How does a binder grip a surface where greasy side chains sit among charged ones and exposed backbone? It has to cover the hydrophobic parts without leaving polar groups cut off from water and unpaired. That is the problem facing a nanobody at this site on phosphoribosyl-AMP cyclohydrolase from Actinomycetota.

Target sequence: MSDIEGVAPGEAVSVDVVAFGPDGLVPAVVVDEDDQVLMLAYMDAEALRRTLRDGRTWFYSRSRRTYWAKGETSGAVQEVRSVTTDCDGDALLVRVRQRGVGACHTGAWSCFMHPVLGQS

Starting nanobody: QVQLVESGGGMVQPGGSLRLSCAASGFTFSEYPMSWVRRAPGKGPEWVSYITAFGGFTIYADSVKGRFTISRDNAKNTLYLQMNSLKPEDTALYYCARGDEKELFNADYWGQGTQVTVSS

A model of the two together, with the target as the first chain:
Amino acid sequence: MSDIEGVAPGEAVSVDVVAFGPDGLVPAVVVDEDDQVLMLAYMDAEALRRTLRDGRTWFYSRSRRTYWAKGETSGAVQEVRSVTTDCDGDALLVRVRQRGVGACHTGAWSCFMHPVLGQS
Amino acid sequence: QVQLVESGGGMVQPGGSLRLSCAASGFTFSEYPMSWVRRAPGKGPEWVSYITAFGGFTIYADSVKGRFTISRDNAKNTLYLQMNSLKPEDTALYYCARGDEKELFNADYWGQGTQVTVSS
């Protein structure tokens, strides 16, 4: 086996800091380039791997037990700019360039559009 | 058959620039993340840079950050490394490497390399 095969980026990429929960999932908060929160979804290790592979967000759907690439059909893809964890590693902040009309299946830029408290 | 062919190496003076190219064939280039790896004389291999399959997200080793730029043209099946402000310690054989499906940041295929020599 060639020693080139085993060369890795070291500290430049540190996926081991992600503390997946007992169900193998971590919440991922997705923000745009202005740090506006777009959506929240879940990743397991495979969804994270696909996200880092493609530079576009992949999530795991607990209800469908399957992976989905955000915007793959609609063109509203989320191009990754950074992936960071919180201090305990149990949540991800994913900064993206949001393409298309927005992150919400309703067509809105953000999924967080319905007030519980506050002004419309 | 997977094939990666690097080119663009040569001799330059310190402070000079070179642009490396890597022609890919025998696989669907746009589906794979890619890396540059280098081997200095008498040293083991060192990871240099990584780019996602769609090209929107890049990572660099600290030793090259700000001086080197990885890019790709998926329509031409070509990976690039723009090398600016070259230093004698950048002297190495530079390899184009395809990301492994299982170990995303490790290589499963690489080319023969192109020699970069930085000396006065």
């Amino acid at each position: 086996m060639s020693d080139i095969e085993g060369v890795a980026p070291g500290e430049a990429v540190s996926v081991d800091v992600v503390a997946f929960g007992p169900d193998g999932l971590v919440p991922a908060v997705v923000v745009d380039e202005d740090d506006q929160v777009l959506m929240l979804a879940y990743m397991d290790a495979e969804a994270l791997r696909r996200t880092l592979r493609d530079g576009r967000t992949w999530f795991y759907s607990r209800s469908r037990r399957t992976y989905w690439a955000k915007g793959e059909t609609s063109g509203a893809v989320q191009e990754v700019r950074s992936v960071t964890t919180d201090c305990d590693g149990d949540a991800l902040l994913v900064r993206v360039r949001q393409r298309g009309v927005g992150a919400c299946h309703t067509g809105a830029w953000s999924c967080f559009m319905h007030p519980v408290l506050g002004q419309s | 058959q997977v094939q990666l062919v690097e080119s663009g190496g040569g001799m330059v003076q310190p402070g000079g620039s070179l642009r490396l190219s890597c022609a890919a064939s025998g696989f669907t280039f746009s589906e794979y993340p890619m890396s540059w790896v280098r081997r200095a004389p008498g040293k083991g291999p060192e990871w240099v840079s990584y780019i996602t399959a769609f090209g929107g997200f890049t990572i660099y080793a600290d030793s090259v950050k700000g001086r080197f730029t990885i890019s790709r043209d998926n329509a031409k099946n070509t990976l690039y490394l723009q090398m600016n402000s070259l230093k004698p310690e950048d002297t190495a054989l530079y390899y184009c490497a395809r990301g492994d499906e299982k170990e995303l940041f490790n290589a499963d295929y690489w080319g023969q390399g192109t020699q970069v020599t930085v000396s006065s």

Every structure and binding effect here is computed, not measured. Numbering runs sequentially along each chain rather than following an antibody scheme. Mutations are always in the nanobody, and each variant is built on and compared with the current lead, initially the starting design.

Q: Thr52 in CDR2 touches target Arg53, Asp54 and Gly55, Phe57 touches target Arg81, and the backbone of Glu101 in CDR3 hydrogen-bonds to target Arg49. What does T52D/F57Y/E101Q do?

A: Predicted binding is sharply reduced, and the complex cannot be modelled reliably. An aspartate beside target Asp54 may be repelled, but the three effects cannot be separated.

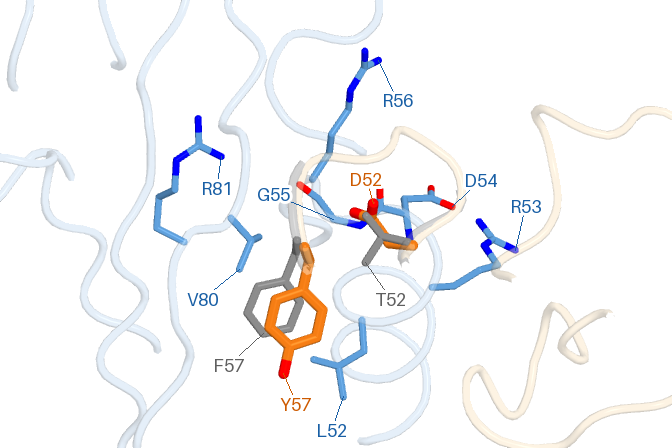
T52D and F57Y overlaid on the starting pose near target Asp54 and Arg81, with old side chains gray, new ones orange and target residues blue. The close-ups each come from a single predicted structure, whose polar contacts are dashed; some don't hold up in repeat predictions, and the text doesn't count them.

Q: What about T52A, which trims the threonine lying against target Arg53, Asp54 and Gly55?

A: Predicted binding is improved, making this the current lead. Ala52 touches only target Asp54, while Phe57 gains contact with target Leu52 and Gly56 loses a backbone hydrogen bond to target Arg81. A smaller side chain may let CDR2 settle more comfortably.

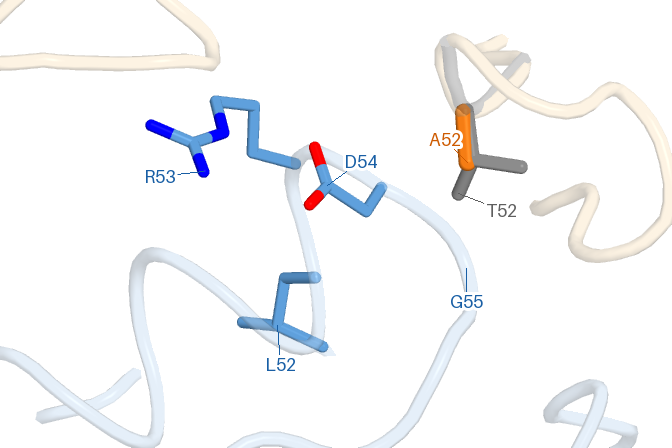
T52A beside target Arg53, Asp54 and Gly55.

Q: Pro33 in CDR1 rests on target Arg53, Ala52 meets target Asp54, and Ala53 shares a backbone hydrogen bond with target Arg53. How does P33D/A52Y/A53Y fare?

A: Predicted binding is greatly reduced, with no trustworthy placement of the nanobody. Two tyrosines may crowd this close approach, though losing the proline could also matter.

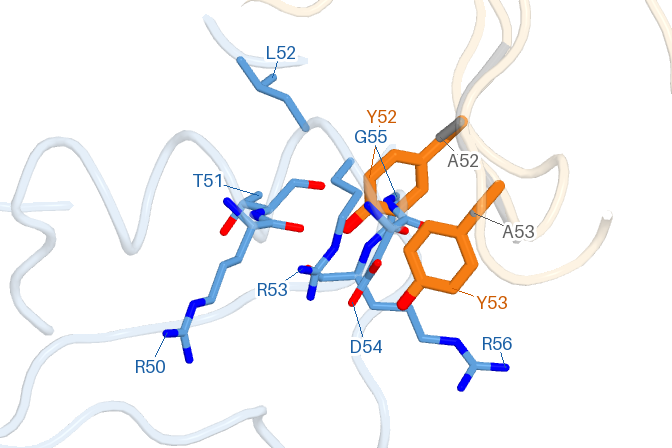
A52Y and A53Y overlaid on the earlier pose near target Arg53 and Asp54.

Q: Tyr50 in CDR2 hydrogen-bonds to the backbone of target Leu52. What follows from Y50K?

A: Predicted binding falls steeply, and the binding geometry becomes uncertain. Lysine can donate hydrogen bonds too, but its flexible, charged chain is probably a poor substitute for a hydroxyl held on a rigid ring.

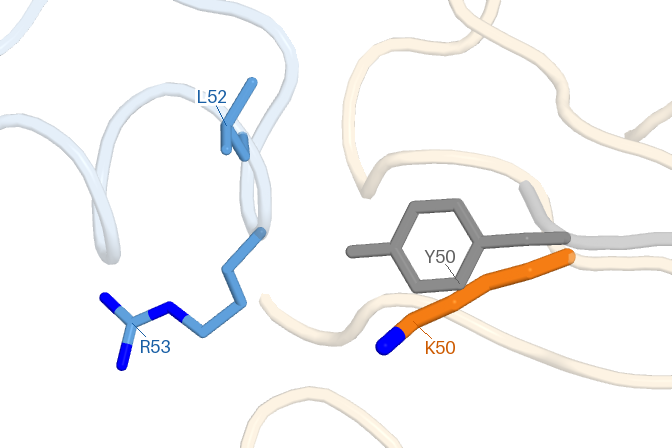
Y50K beside target Leu52 and Arg53.

Q: Ala53 bonds backbone to backbone with target Arg53. What happens when A53I enlarges its side chain?

A: Predicted binding is essentially unchanged, so the current lead stays. Ile53 keeps the bond and also leans on target Arg53, but the extra contact brings no clear benefit.

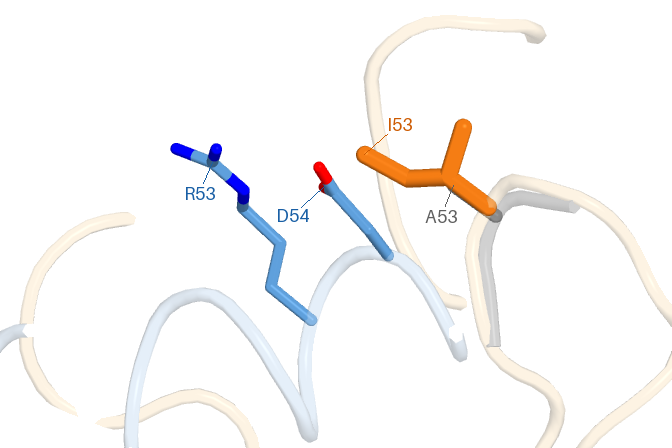
A53I next to target Arg53 and Asp54.

Q: Phe105 in CDR3 sits against target Pro9, Val13 and Leu52. How does the larger ring of F105W compare?

A: It leaves predicted binding about the same and is not kept. Trp105 retains target Pro9 and Val13, trading Leu52 for Ala8 and Val15. This hydrophobic patch seems to accept either aromatic.

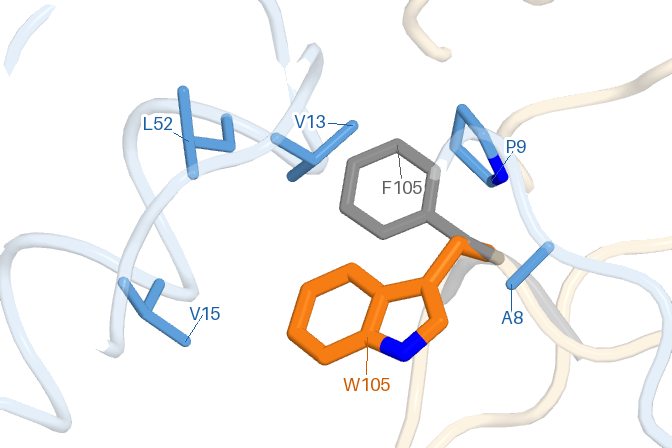
F105W among target Ala8, Pro9, Val13, Val15 and Leu52.

Q: In the current lead, Phe57 contacts target Leu52 and Val80. What does F57L do?

A: Predicted binding is improved, and the mutation is carried forward. Leu57 keeps both contacts and adds target Gly55, while Ile59 picks up target Ala12. A branched aliphatic chain may fit here better than a flat ring.

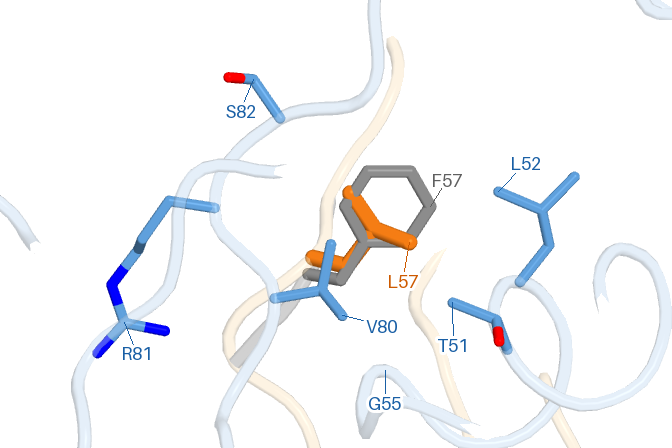
F57L near target Leu52, Gly55 and Val80.

Q: Gly56 grazes target Val80 and Arg81, Ile59 covers target Ala12 and Val13, and Glu101 bonds through its backbone to target Arg49. What comes of G56T/I59T/E101S?

A: Predicted binding is reduced. Thr56 hydrogen-bonds to the backbone of target Val80 and Ser101 preserves the bond to target Arg49, but Thr59 loses target Ala12. Thinner hydrophobic cover is one possible cause, though no mutation is isolated.

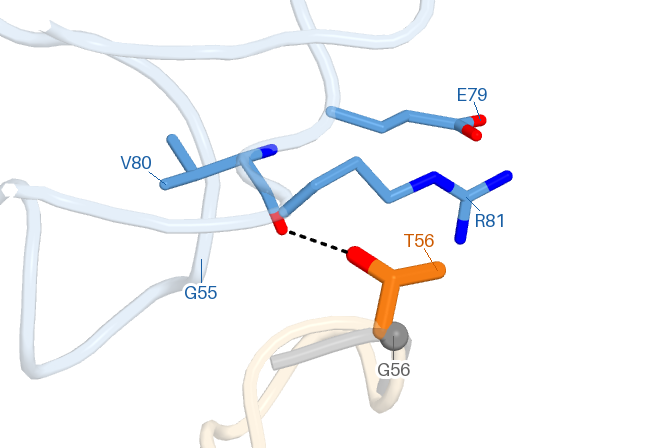
G56T near target Glu79, Val80 and Arg81.

Q: Ala53 has its backbone bond to target Arg53, Gly56 skims target Val80 and Arg81, and Lys102 in CDR3 just brushes target Arg49. What about A53I/G56T/K102T?

A: This variant improves predicted binding and becomes the current lead. Ile53 keeps the bond and lies against target Arg53 and Asp54, Thr56 meets target Glu79, and Thr102 remains peripheral. Some contacts disappear, including the backbone bond between Phe54 and target Asp54. Since A53I alone made little difference, the gain probably involves the other mutations or the combination.

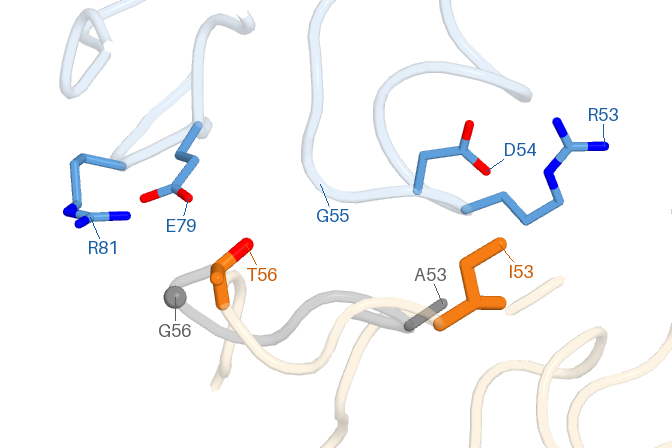
A53I and G56T with target Arg53, Asp54 and Glu79.

Q: Leu104 in CDR3 nestles against target Arg49, Leu52 and Arg53. What is the effect of L104T?

A: Predicted binding is reduced. Thr104 hardly reaches those residues. Arginine has a hydrocarbon stem beneath its charged tip, so this spot plausibly suits the longer, greasier leucine.

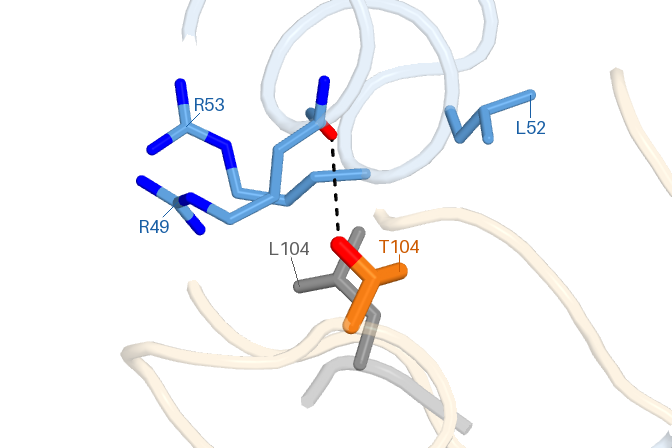
L104T facing target Arg49, Leu52 and Arg53.

Q: Ile53 contacts target Arg53 and Asp54, Thr56 target Glu79, and Leu57 target Leu52, Gly55 and Val80. How does I53E/T56V/L57Y perform?

A: Predicted binding drops heavily, leaving no dependable structure to inspect. An acid near target Asp54 and a bulky ring at binder position 57 are both suspects.

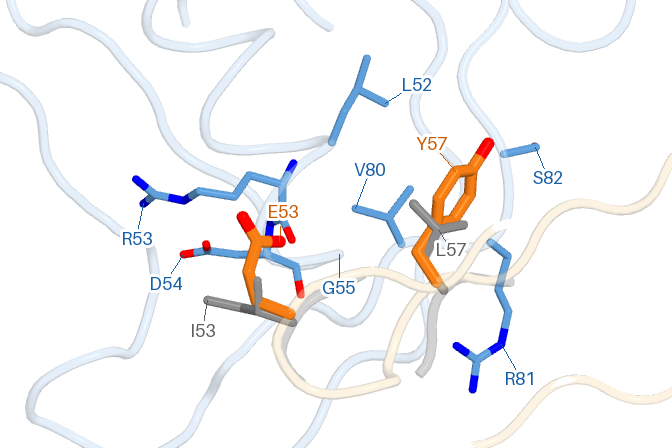
I53E and L57Y overlaid on the earlier pose near target Leu52, Asp54 and Val80.

Q: Phe54 in CDR2 lies across target Asp54 and Arg56. What does F54N change?

A: Predicted binding is strongly reduced. Asn54 hydrogen-bonds to the backbone of target Asp54 and Gly55, but the ring's packing is gone, and Ala52 and Ile53 lose contact with target Asp54. New hydrogen bonds must displace bonds to water, so they may not repay that loss.

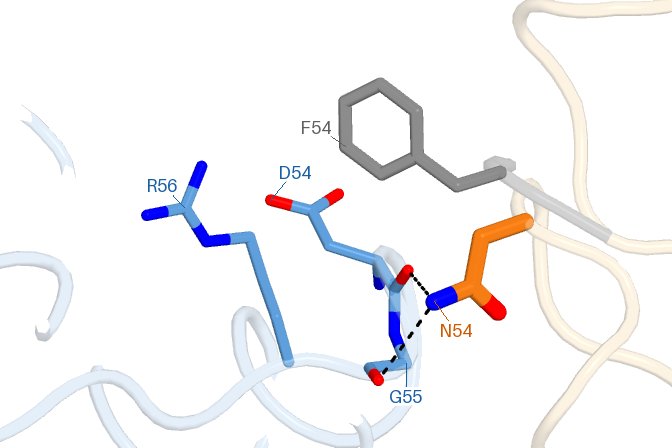
F54N beside target Asp54, Gly55 and Arg56.

Q: Leu57 touches target Leu52, Gly55 and Val80. What if L57F restores the ring now that its neighbours have changed?

A: The result is reduced predicted binding. Phe57 keeps those contacts and adds target Arg81, which also gains a hydrogen bond from the backbone of Thr56. The contacts do not explain the decline, but it agrees with the earlier preference for leucine.

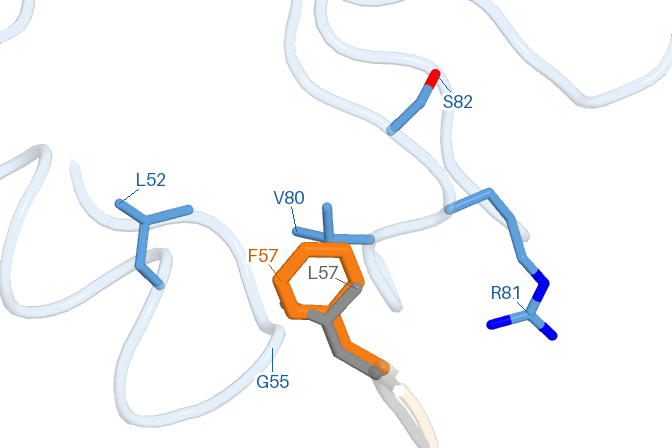
L57F near target Leu52, Gly55, Val80 and Arg81.

Q: And L57S, which offers the same target Leu52, Gly55 and Val80 a small polar side chain?

A: Predicted binding is severely reduced, and no convincing complex emerges. Serine is probably too short and too polar to cover this patch.

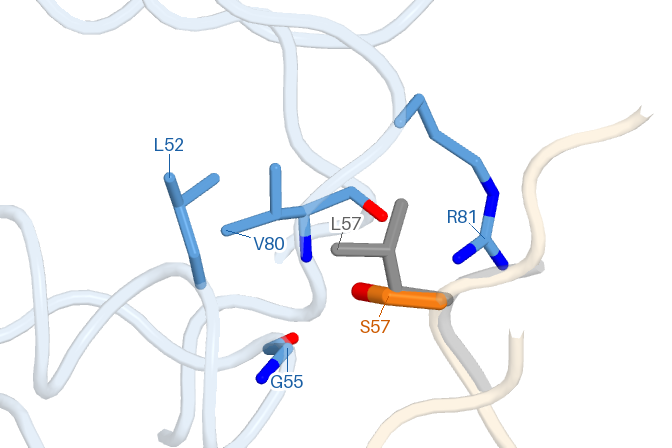
L57S overlaid on the earlier pose near target Leu52, Gly55 and Val80.

Q: Thr102 makes only glancing contact with target Arg49. What does T102Q bring?

A: Predicted binding is effectively unchanged, and threonine stays. Gln102 is just as marginal, suggesting that this side chain contributes little.

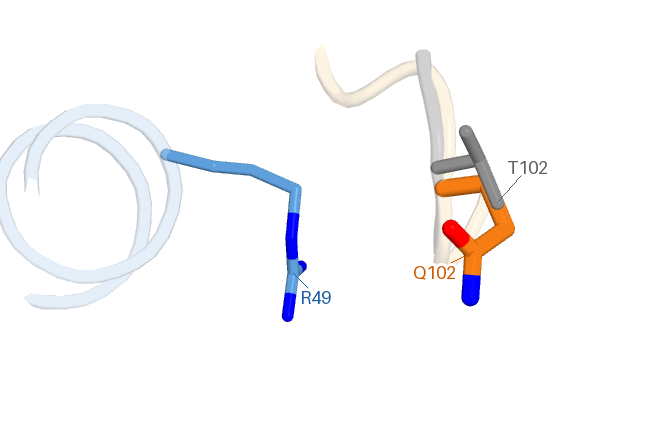
T102Q beside target Arg49.

Q: Ile53 meets target Arg53 and Asp54, Phe54 covers target Asp54 and Arg56, and Asn106 in CDR3 lightly brushes target Glu5, Val7 and Ala8. Where does I53V/F54G/N106Y land?

A: Far below the current lead in predicted binding, with its orientation unresolved. Losing the Phe54 ring would fit the F54N result, although the other mutations may contribute.

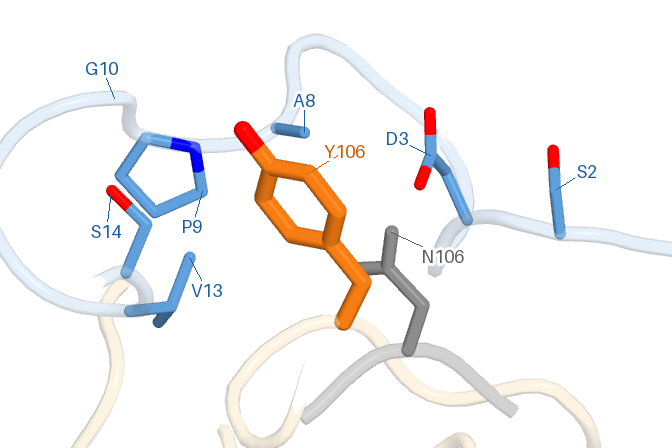
N106Y near target Ala8, Pro9 and Val13.

Q: Phe105 now rests on target Pro9 and Val13. What happens with F105E?

A: There is a large reduction in predicted binding. Glu105 makes a backbone hydrogen bond with target Ala8 but gives up the ring's contacts and sits near target Asp16. Lost packing and charge repulsion probably both count.

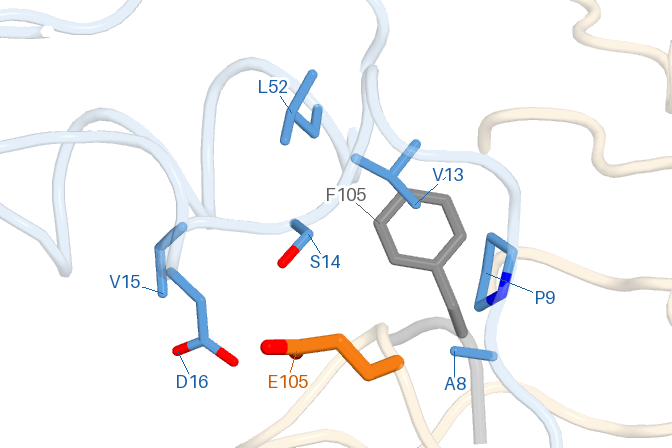
F105E among target Ala8, Pro9, Val13 and Asp16.

Q: What if F105G takes the ring away from target Pro9 and Val13 without adding a charge?

A: Predicted binding is again greatly reduced. Gly105 scarcely meets target Val7, Ala8 and Pro9. Removing the ring appears costly even without repulsion, though glycine may also loosen the loop.

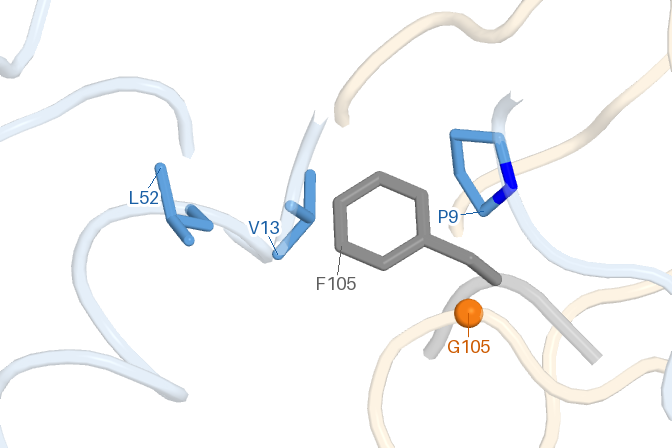
F105G near target Pro9, Val13 and Leu52.

The best design overall carries T52A/A53I/G56T/F57L/K102T. Its predicted binding is greatly improved over the start, and its interface is modelled with confidence.

Final nanobody: QVQLVESGGGMVQPGGSLRLSCAASGFTFSEYPMSWVRRAPGKGPEWVSYIAIFGTLTIYADSVKGRFTISRDNAKNTLYLQMNSLKPEDTALYYCARGDETELFNADYWGQGTQVTVSS

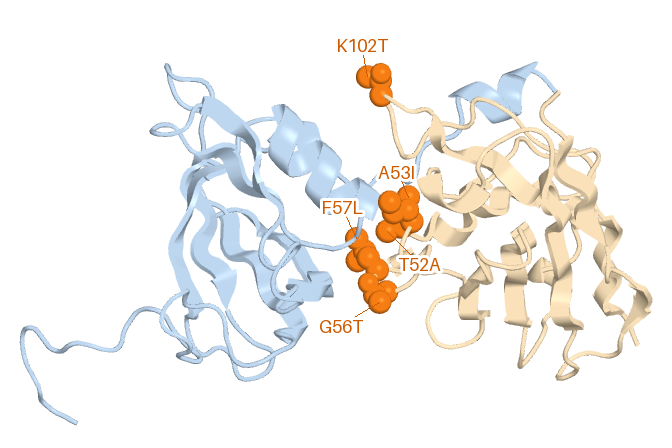
The final complex, with the target pale blue, the nanobody pale orange and side chains that differ from the start as orange spheres.

For this target, the predictions favor well-fitted hydrophobic side chains supported by hydrogen bonds involving backbone. In CDR2, that means Tyr50 bonding to target Leu52, a small Ala52, the Phe54 ring over target Asp54 and Arg56, and a medium-sized Leu57 against target Leu52 and Val80. Ile53, Thr56 and Thr102 are favored as a set, and Ile59 covers target Val13. In CDR3, the predictions prefer Leu104 beside target Arg49 and Arg53, and phenylalanine or tryptophan at 105 over target Pro9 and Val13.

The framework also contributes contacts, although no variant tests them: Val37, Pro45, Trp47, Tyr95 and Trp110 cradle the target's N-terminal stretch, and Arg39 forms a salt bridge with target Asp3. The changes to avoid in the binder, by these predictions, are lysine at 50, loss of the ring at 54 or 105, small polar residues at 57 or 104, and an aromatic in place of Leu57.